# Antibody Fv design against a Runella sorting domain protein

The target was a secretion system C-terminal sorting domain-containing protein from an unclassified Runella, possibly a single domain of it. Its site lay mostly on β-strands and partly on loops, mixing polar, charged and hydrophobic side chains.

Target sequence: MTDNGLFATVLPNPVTNMLRLKIQDSKGQVVQTVLTDASGRQVMGRKFVPETNTHQEEFGVSELPTGMYFLKVTTADQQATLKVVKVQ

Starting Fv: VH: EVQLQQSGAELVRPGALVKLSCKASGFTFTNYLMHWVKQRPEQGLEWIGWILPSRGQTIYDPRFRGKASITADTSSNTAYLQLSSLTSEDAAVYYCATGGLLREEDEDYWGQGTTLTVSA VL: DIQMTQSPSSLFASLGGKVTITCKASQDVNNYLAWFQHKPGKGPRLLIHYASTLQPGIPSRFSGSGSGRDYSFSISNLEPEDIATYYCLQDLLNPTFGGGTKLEIK

Structure prediction before any mutation:
Amino acid sequence: MTDNGLFATVLPNPVTNMLRLKIQDSKGQVVQTVLTDASGRQVMGRKFVPETNTHQEEFGVSELPTGMYFLKVTTADQQATLKVVKVQ
Amino acid sequence: EVQLQQSGAELVRPGALVKLSCKASGFTFTNYLMHWVKQRPEQGLEWIGWILPSRGQTIYDPRFRGKASITADTSSNTAYLQLSSLTSEDAAVYYCATGGLLREEDEDYWGQGTTLTVSA
Amino acid sequence: DIQMTQSPSSLFASLGGKVTITCKASQDVNNYLAWFQHKPGKGPRLLIHYASTLQPGIPSRFSGSGSGRDYSFSISNLEPEDIATYYCLQDLLNPTFGGGTKLEIK
Repeated sequence: MTDNGLFATVLPNPVTNMLRLKIQDSKGQVVQTVLTDASGRQVMGRKFVPETNTHQEEFGVSELPTGMYFLKVTTADQQATLKVVKVQ
Repeated sequence: EVQLQQSGAELVRPGALVKLSCKASGFTFTNYLMHWVKQRPEQGLEWIGWILPSRGQTIYDPRFRGKASITADTSSNTAYLQLSSLTSEDAAVYYCATGGLLREEDEDYWGQGTTLTVSA
Repeated sequence: DIQMTQSPSSLFASLGGKVTITCKASQDVNNYLAWFQHKPGKGPRLLIHYASTLQPGIPSRFSGSGSGRDYSFSISNLEPEDIATYYCLQDLLNPTFGGGTKLEIK
């Protein structure tokens, strides 16, 4: 039996300028996102409602220092944490 | 500069209907959630609901279903809160606020509040 | 619906002192928890977001901590301008405010 979960992926990873988050099966649901640095401090955040079950959001990250980040994605049904590596 | 300018104070009779407004400037109105919040001195702050202006999609706290109706006019960058069948319990200060209330890039912006008085 | 229980409902404290306010959520809010200051005649002012991250421009004498269902907010070195009502807000998906804490300084 496969787990039913939020399909969330990011590209490119590693990233330089623009991080693209792809979210599945969340049409009409509030999606809360937070990007934290390695110390757990929030550096970006966005709350939105997808219009379709395949949805893409873009985050401009060119101003962030190089390093490791964590993108946490939460809906009513699901949660995922995605590791993001910022280069250059 | 982000600004949320709310309509002026209202004095209304019980059973009436009122429509409060919140005009946004300094950001892309259609792409951000607009929230309405009720404040009474002894009950504190209560979240009423939000609207996504680009789609007119709304979500309400269950306590406000049937009482509140949130709309938006993207041509005027204005969100509205309509309150129906007014009672003394509806007398409050009403705030609009932009974003998800926690959005770092846009900071948490609030209108100045609109006082609603309900009297016979 | 996620209920927020904020304690205490009111506080008296001395200048230069420290106060701590707590909020307990009815379910895990995953650090989506903010603290607001509210003064009469003004809109609420965000102090702390994501449980512990200070909003830019907020003095470090304000702090937040916690996780899961249990969160705390503290003000150290109390100043007269800290007289206000403080609220927690969970904003996991649809926000809910705590009942508020009125702070008086004597």

All structures and outcomes here were computed rather than measured, so real binding may differ. HC and LC mark the antibody's heavy and light chains, each numbered sequentially rather than by an antibody scheme. The starting Fv, which the model could not place reliably on the target, served as the first lead.

## HC E105D, LC Y32D and LC L93I

HC E105D, LC Y32D and LC L93I together ranked lower than the starting Fv. They shortened an acid in CDR-H3, exchanged a CDR-L1 ring for a negative charge and moved a side-chain branch in CDR-L3. The binding mode remained uncertain, so no contact could explain the drop.

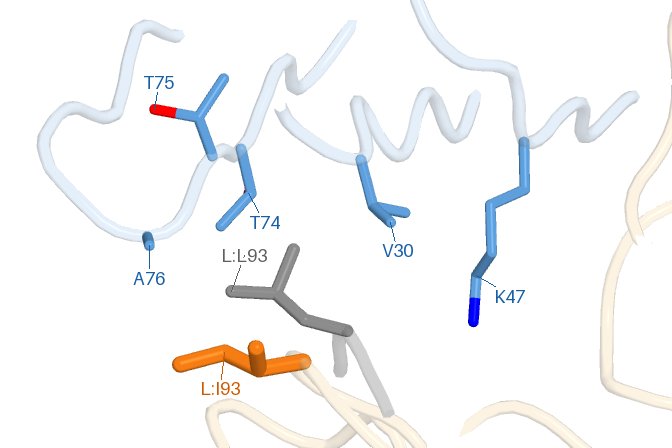
LC L93I is shown with target V30, K47, T74, T75 and A76, with the old side chain gray, the new one orange and target residues blue. Dashes in these pictures mark polar contacts in a single prediction; the text goes by what most predictions agree on, which may be fewer bonds.

## HC W50L, LC D91Q and LC N94E

The predicted effect of HC W50L, LC D91Q and LC N94E was negative. CDR-H2 lost a large aromatic, and CDR-L3 had its negative charge moved along the loop. The Fv still lacked a dependable placement.

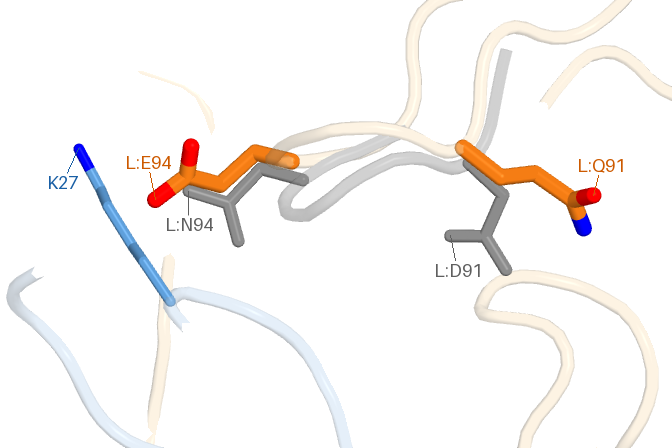
LC D91Q and LC N94E are shown with target K27, the old binder overlaid on the new pose.

## HC R55T

HC R55T scored below the current lead. A long, positive CDR-H2 side chain became short and neutral, with no trustworthy interface to show why that mattered.

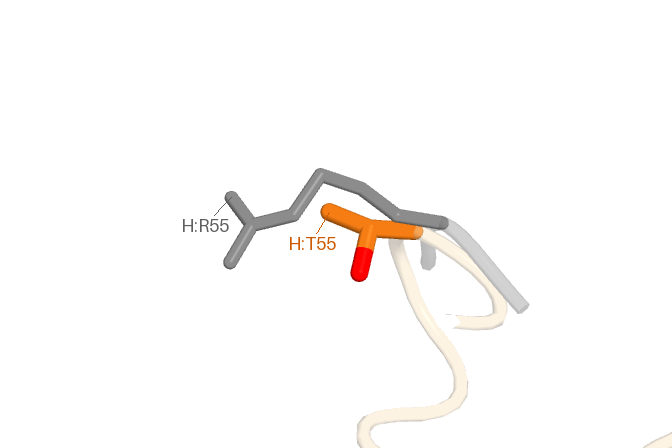
HC R55T is shown with the old binder overlaid on the new pose and no target residue near enough to draw.

## HC R55Y

With HC R55Y, the Fv was less likely to bind, by the model. Tyrosine kept bulk and hydrogen-bonding ability at this position but gave up the charge. Its contacts could not be established.

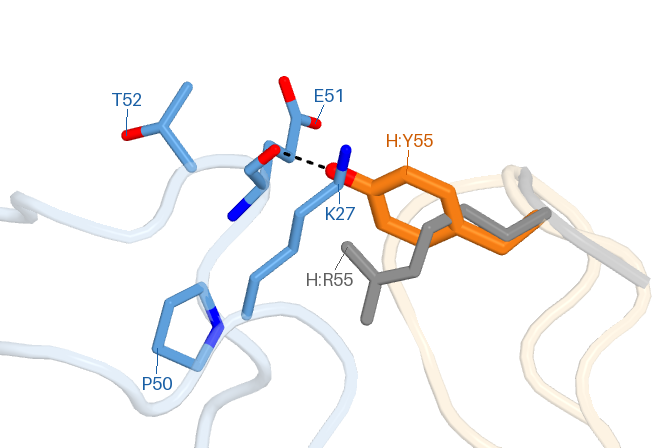
HC R55Y is shown with target K27, P50, E51 and T52, the old binder overlaid on the new pose.

## HC R55P, LC Y32E and LC D91S

The combination of HC R55P, LC Y32E and LC D91S ranked lower. Proline restricted the CDR-H2 backbone, while CDR-L1 gained an acid and CDR-L3 lost one. Docking stayed unresolved, and the effects could not be separated.

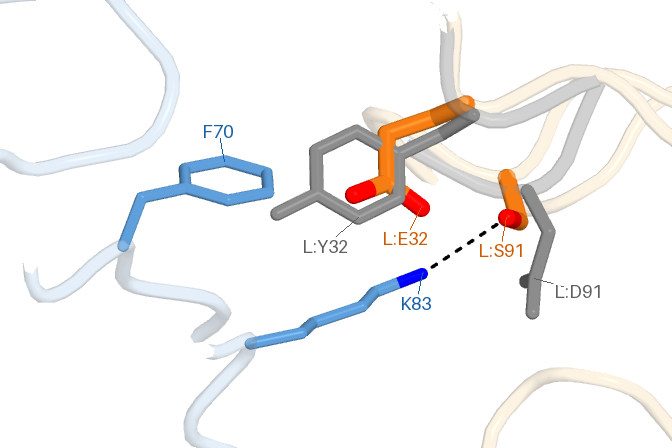
LC Y32E and LC D91S are shown with target F70 and K83, the old binder overlaid on the new pose.

## HC T58S

HC T58S had a negative predicted effect. It removed only a methyl group from CDR-H2, and the uncertain complex offered no explanation.

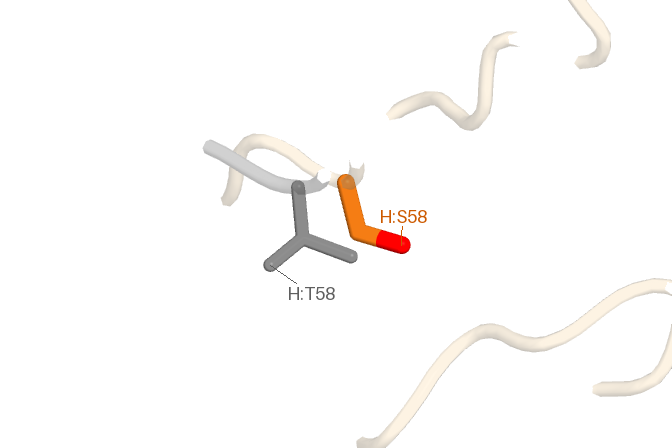
HC T58S is shown with no target residue within drawing range.

## LC Y32F, LC D91H and LC N94Q

A candidate carrying LC Y32F, LC D91H and LC N94Q scored below the current lead. Position 32 kept its ring without the hydroxyl, while CDR-L3 traded an acid for an imidazole and lengthened an amide. No reliable binding mode emerged.

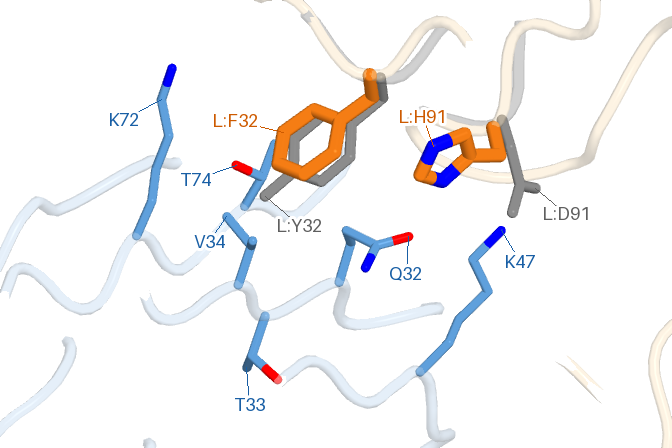
LC Y32F and LC D91H are shown with target Q32, T33, V34, K47, K72 and T74.

## HC R55I

HC R55I was predicted to bind more weakly. Like threonine and tyrosine, hydrophobic isoleucine fared worse than arginine. This suggested that the charge or reach of arginine was useful, although no dependable contacts were available to confirm it.

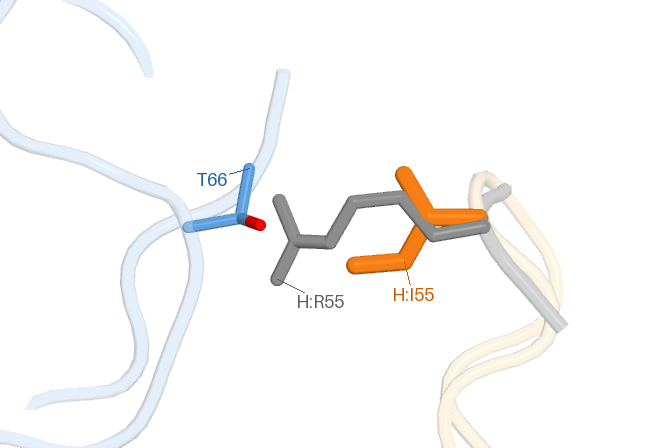
HC R55I is shown with target T66, the old binder overlaid on the new pose.

## HC E105M, LC N30A and LC L92Q

Together, HC E105M, LC N30A and LC L92Q ranked lower. They stripped polar groups from CDR-H3 and CDR-L1 and added one to CDR-L3. The Fv's position on the target remained in doubt.

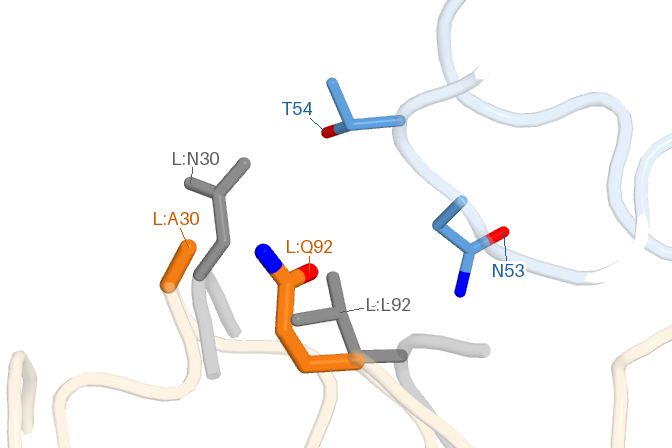
LC L92Q and LC N30A are shown with target N53 and T54, the old binder overlaid on the new pose.

## HC W50F, LC T53H and LC L92N

HC W50F, LC T53H and LC L92N made binding less likely, by the model. The replacements shrank a CDR-H2 aromatic, put a ring in CDR-L2 and made a CDR-L3 side chain polar. Without a settled complex, the cause was unclear.

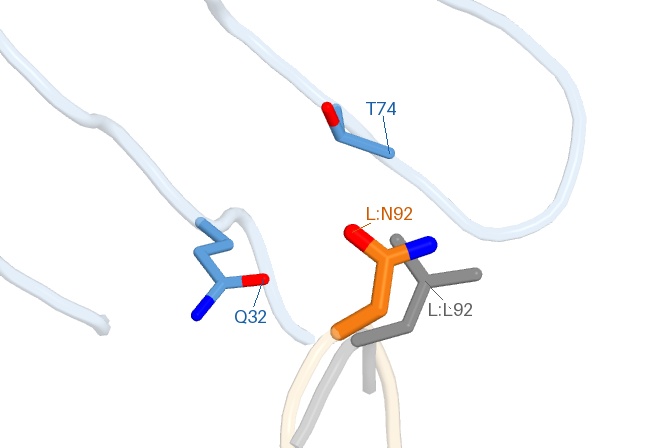
LC L92N is shown with target Q32 and T74.

## LC Y32Q

LC Y32Q ranked far higher and became the current lead. The model now placed the Fv with confidence, and the new CDR-L1 glutamine formed hydrogen bonds with target Q32 and Q42.

Glutamine is flexible and neutral, and its amide can both donate and accept hydrogen bonds, which probably suited those target amides better than a rigid ring did. Aspartate, glutamate and phenylalanine lack a side-chain donor, though each had been tried here only alongside other replacements.

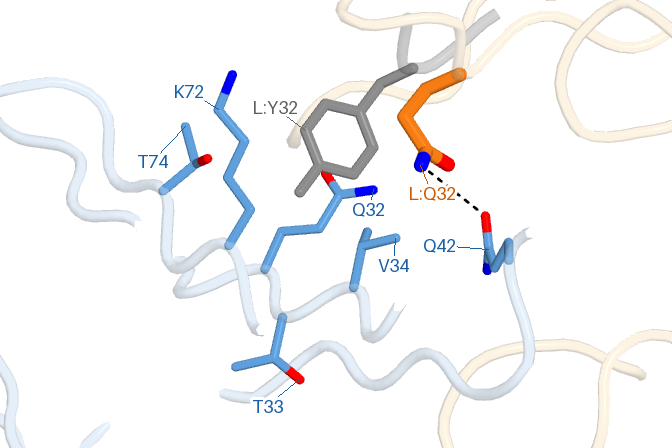
LC Y32Q is shown with target Q32, T33, V34, Q42, K72 and T74.

## HC G99Y, HC L102Y and HC R103Y

The predicted effect of HC G99Y, HC L102Y and HC R103Y was positive, and all three CDR-H3 tyrosines were carried forward. Position 99 made no lasting contact with the target before or after. Y102 lay against target R46, as the leucine had. R103 had grazed target G45, whereas Y103 had no consistent partner at this stage.

These contacts did not explain the gain. Removing a positive charge near target R46 and K47 may have helped, as may a change in loop shape, but no replacement was tested alone.

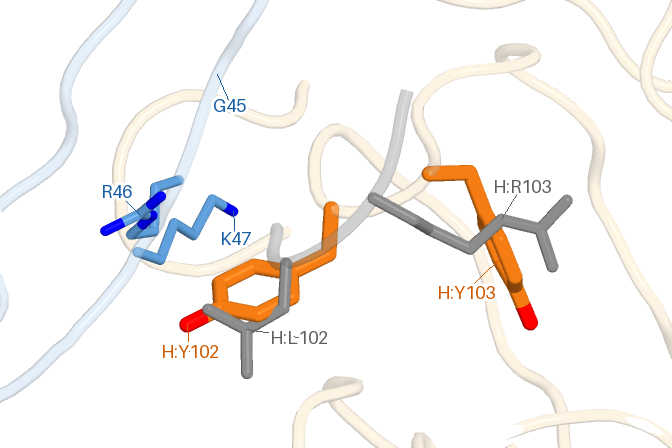
HC L102Y and HC R103Y are shown with target G45, R46 and K47.

## HC L33F, LC Q32F and LC P95Y

HC L33F, LC Q32F and LC P95Y scored far below the current lead, which was kept. Previously, HC L33 in CDR-H1 had rested against target K47, LC P95 had brushed that lysine, and LC Q32 had both hydrogen-bonded to and leaned on target Q32. With aromatics at these positions, the model could no longer place the Fv reliably.

Losing the LC Q32 amide was a plausible cause, given its earlier effect alone. Crowding around target K47 could also have contributed.

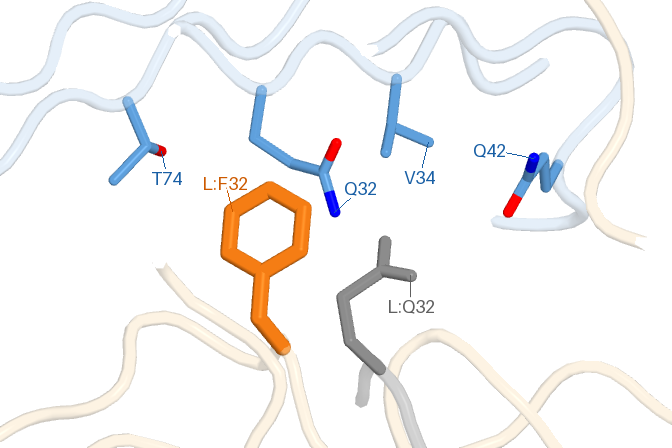
LC Q32F is shown with target Q32, V34, Q42 and T74.

## LC V29I, LC N30D and LC P95D

With LC V29I, LC N30D and LC P95D, the Fv was predicted to bind more tightly and became the current lead. In CDR-L1, N30 had hydrogen-bonded to target K72, and D30 instead lay against it and formed a salt bridge. In CDR-L3, D95 turned the proline's glancing contact with target K47 into a salt bridge. Position 29 had no persistent target contact in either form.

Elsewhere, LC L93 gained packing against target A76, while LC D91 lost its salt bridge to target K47, so that lysine effectively changed partners. Matching acids to the lysines probably helped, but the credit belonged to the set.

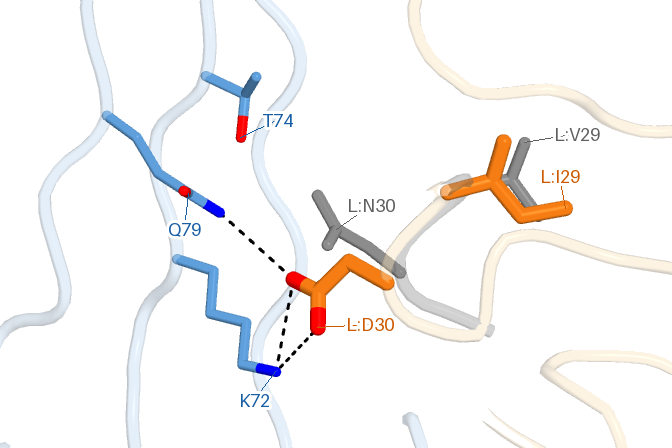
LC N30D and LC V29I are shown with target K72, T74 and Q79.

## HC L33A, HC L101I and LC N94T

This candidate, with HC L33A, HC L101I and LC N94T, ranked lower and was dropped. HC A33 lost the leucine's packing against target K47, presumably because it was too short. The backbone of HC L101 had hydrogen-bonded to target Q42, which I101 only skimmed, perhaps because β-branching shifted the loop. LC position 94 exchanged a faint contact with target V30 for one with target K47. Either HC loss could have contributed to the decline.

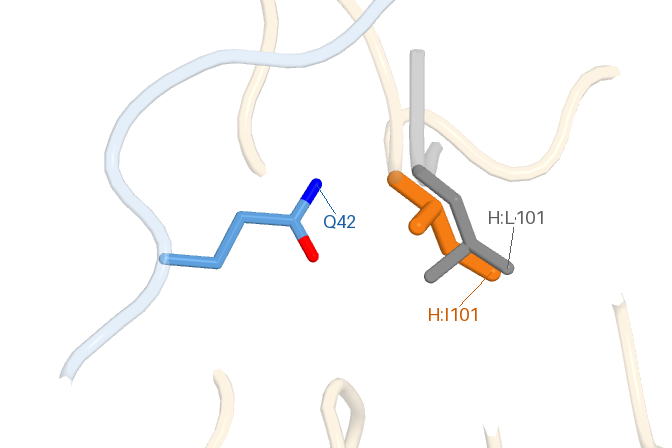
HC L101I is shown with target Q42.

## The resulting design

The best design carried HC G99Y, L102Y and R103Y with LC V29I, N30D, Y32Q and P95D. It ranked far higher than the start and had a confidently predicted interface.

Final Fv: VH: EVQLQQSGAELVRPGALVKLSCKASGFTFTNYLMHWVKQRPEQGLEWIGWILPSRGQTIYDPRFRGKASITADTSSNTAYLQLSSLTSEDAAVYYCATYGLYYEEDEDYWGQGTTLTVSA VL: DIQMTQSPSSLFASLGGKVTITCKASQDIDNQLAWFQHKPGKGPRLLIHYASTLQPGIPSRFSGSGSGRDYSFSISNLEPEDIATYYCLQDLLNDTFGGGTKLEIK

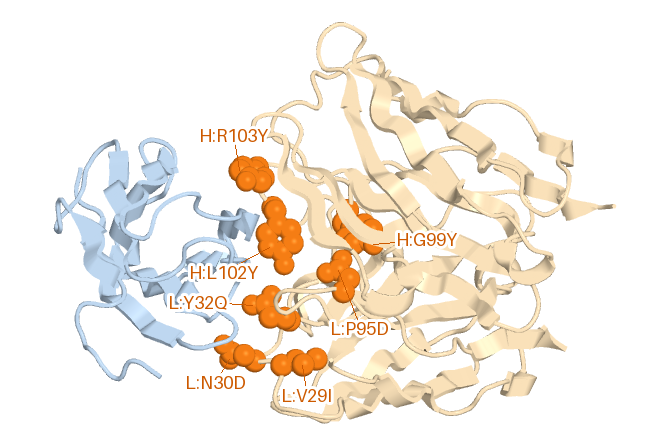
The whole final complex is shown with the target pale blue, the binder pale orange and side chains that differ from the start as orange spheres.

## What the predictions favored

The clearest preference was for a neutral amide at LC 32, facing target Q32. Acids at LC 30 and LC 95 complemented target K72 and K47. K47 also lay against HC L33 and, like target Q32, hydrogen-bonded to the backbone of LC D91 and L93.

Tyrosines in CDR-H3 suited the target's G45–K47 strand. In the final model, HC Y102 covered that stretch and hydrogen-bonded to target Q32, while HC Y103 lay against R46 and hydrogen-bonded to the backbone of G45 and K47. HC L101 kept its backbone bond to target Q42.

Arginine was favored at HC 55, where it ultimately paired with target E57 and rested on F48, despite the nearby like charge of target R46. Hydrophobic and aromatic side chains supplied further packing: HC I59 on target V30 and V49, LC Y50 on V34, T36 and Q42, and LC L92 and L93 around T74.

The predictions argued against aromatics at LC 32 and against replacing HC R55. More tentatively, because these changes came in groups, they disfavored acids at LC 32, resizing HC L33, β-branching at HC 101 and a bulky ring at LC 95.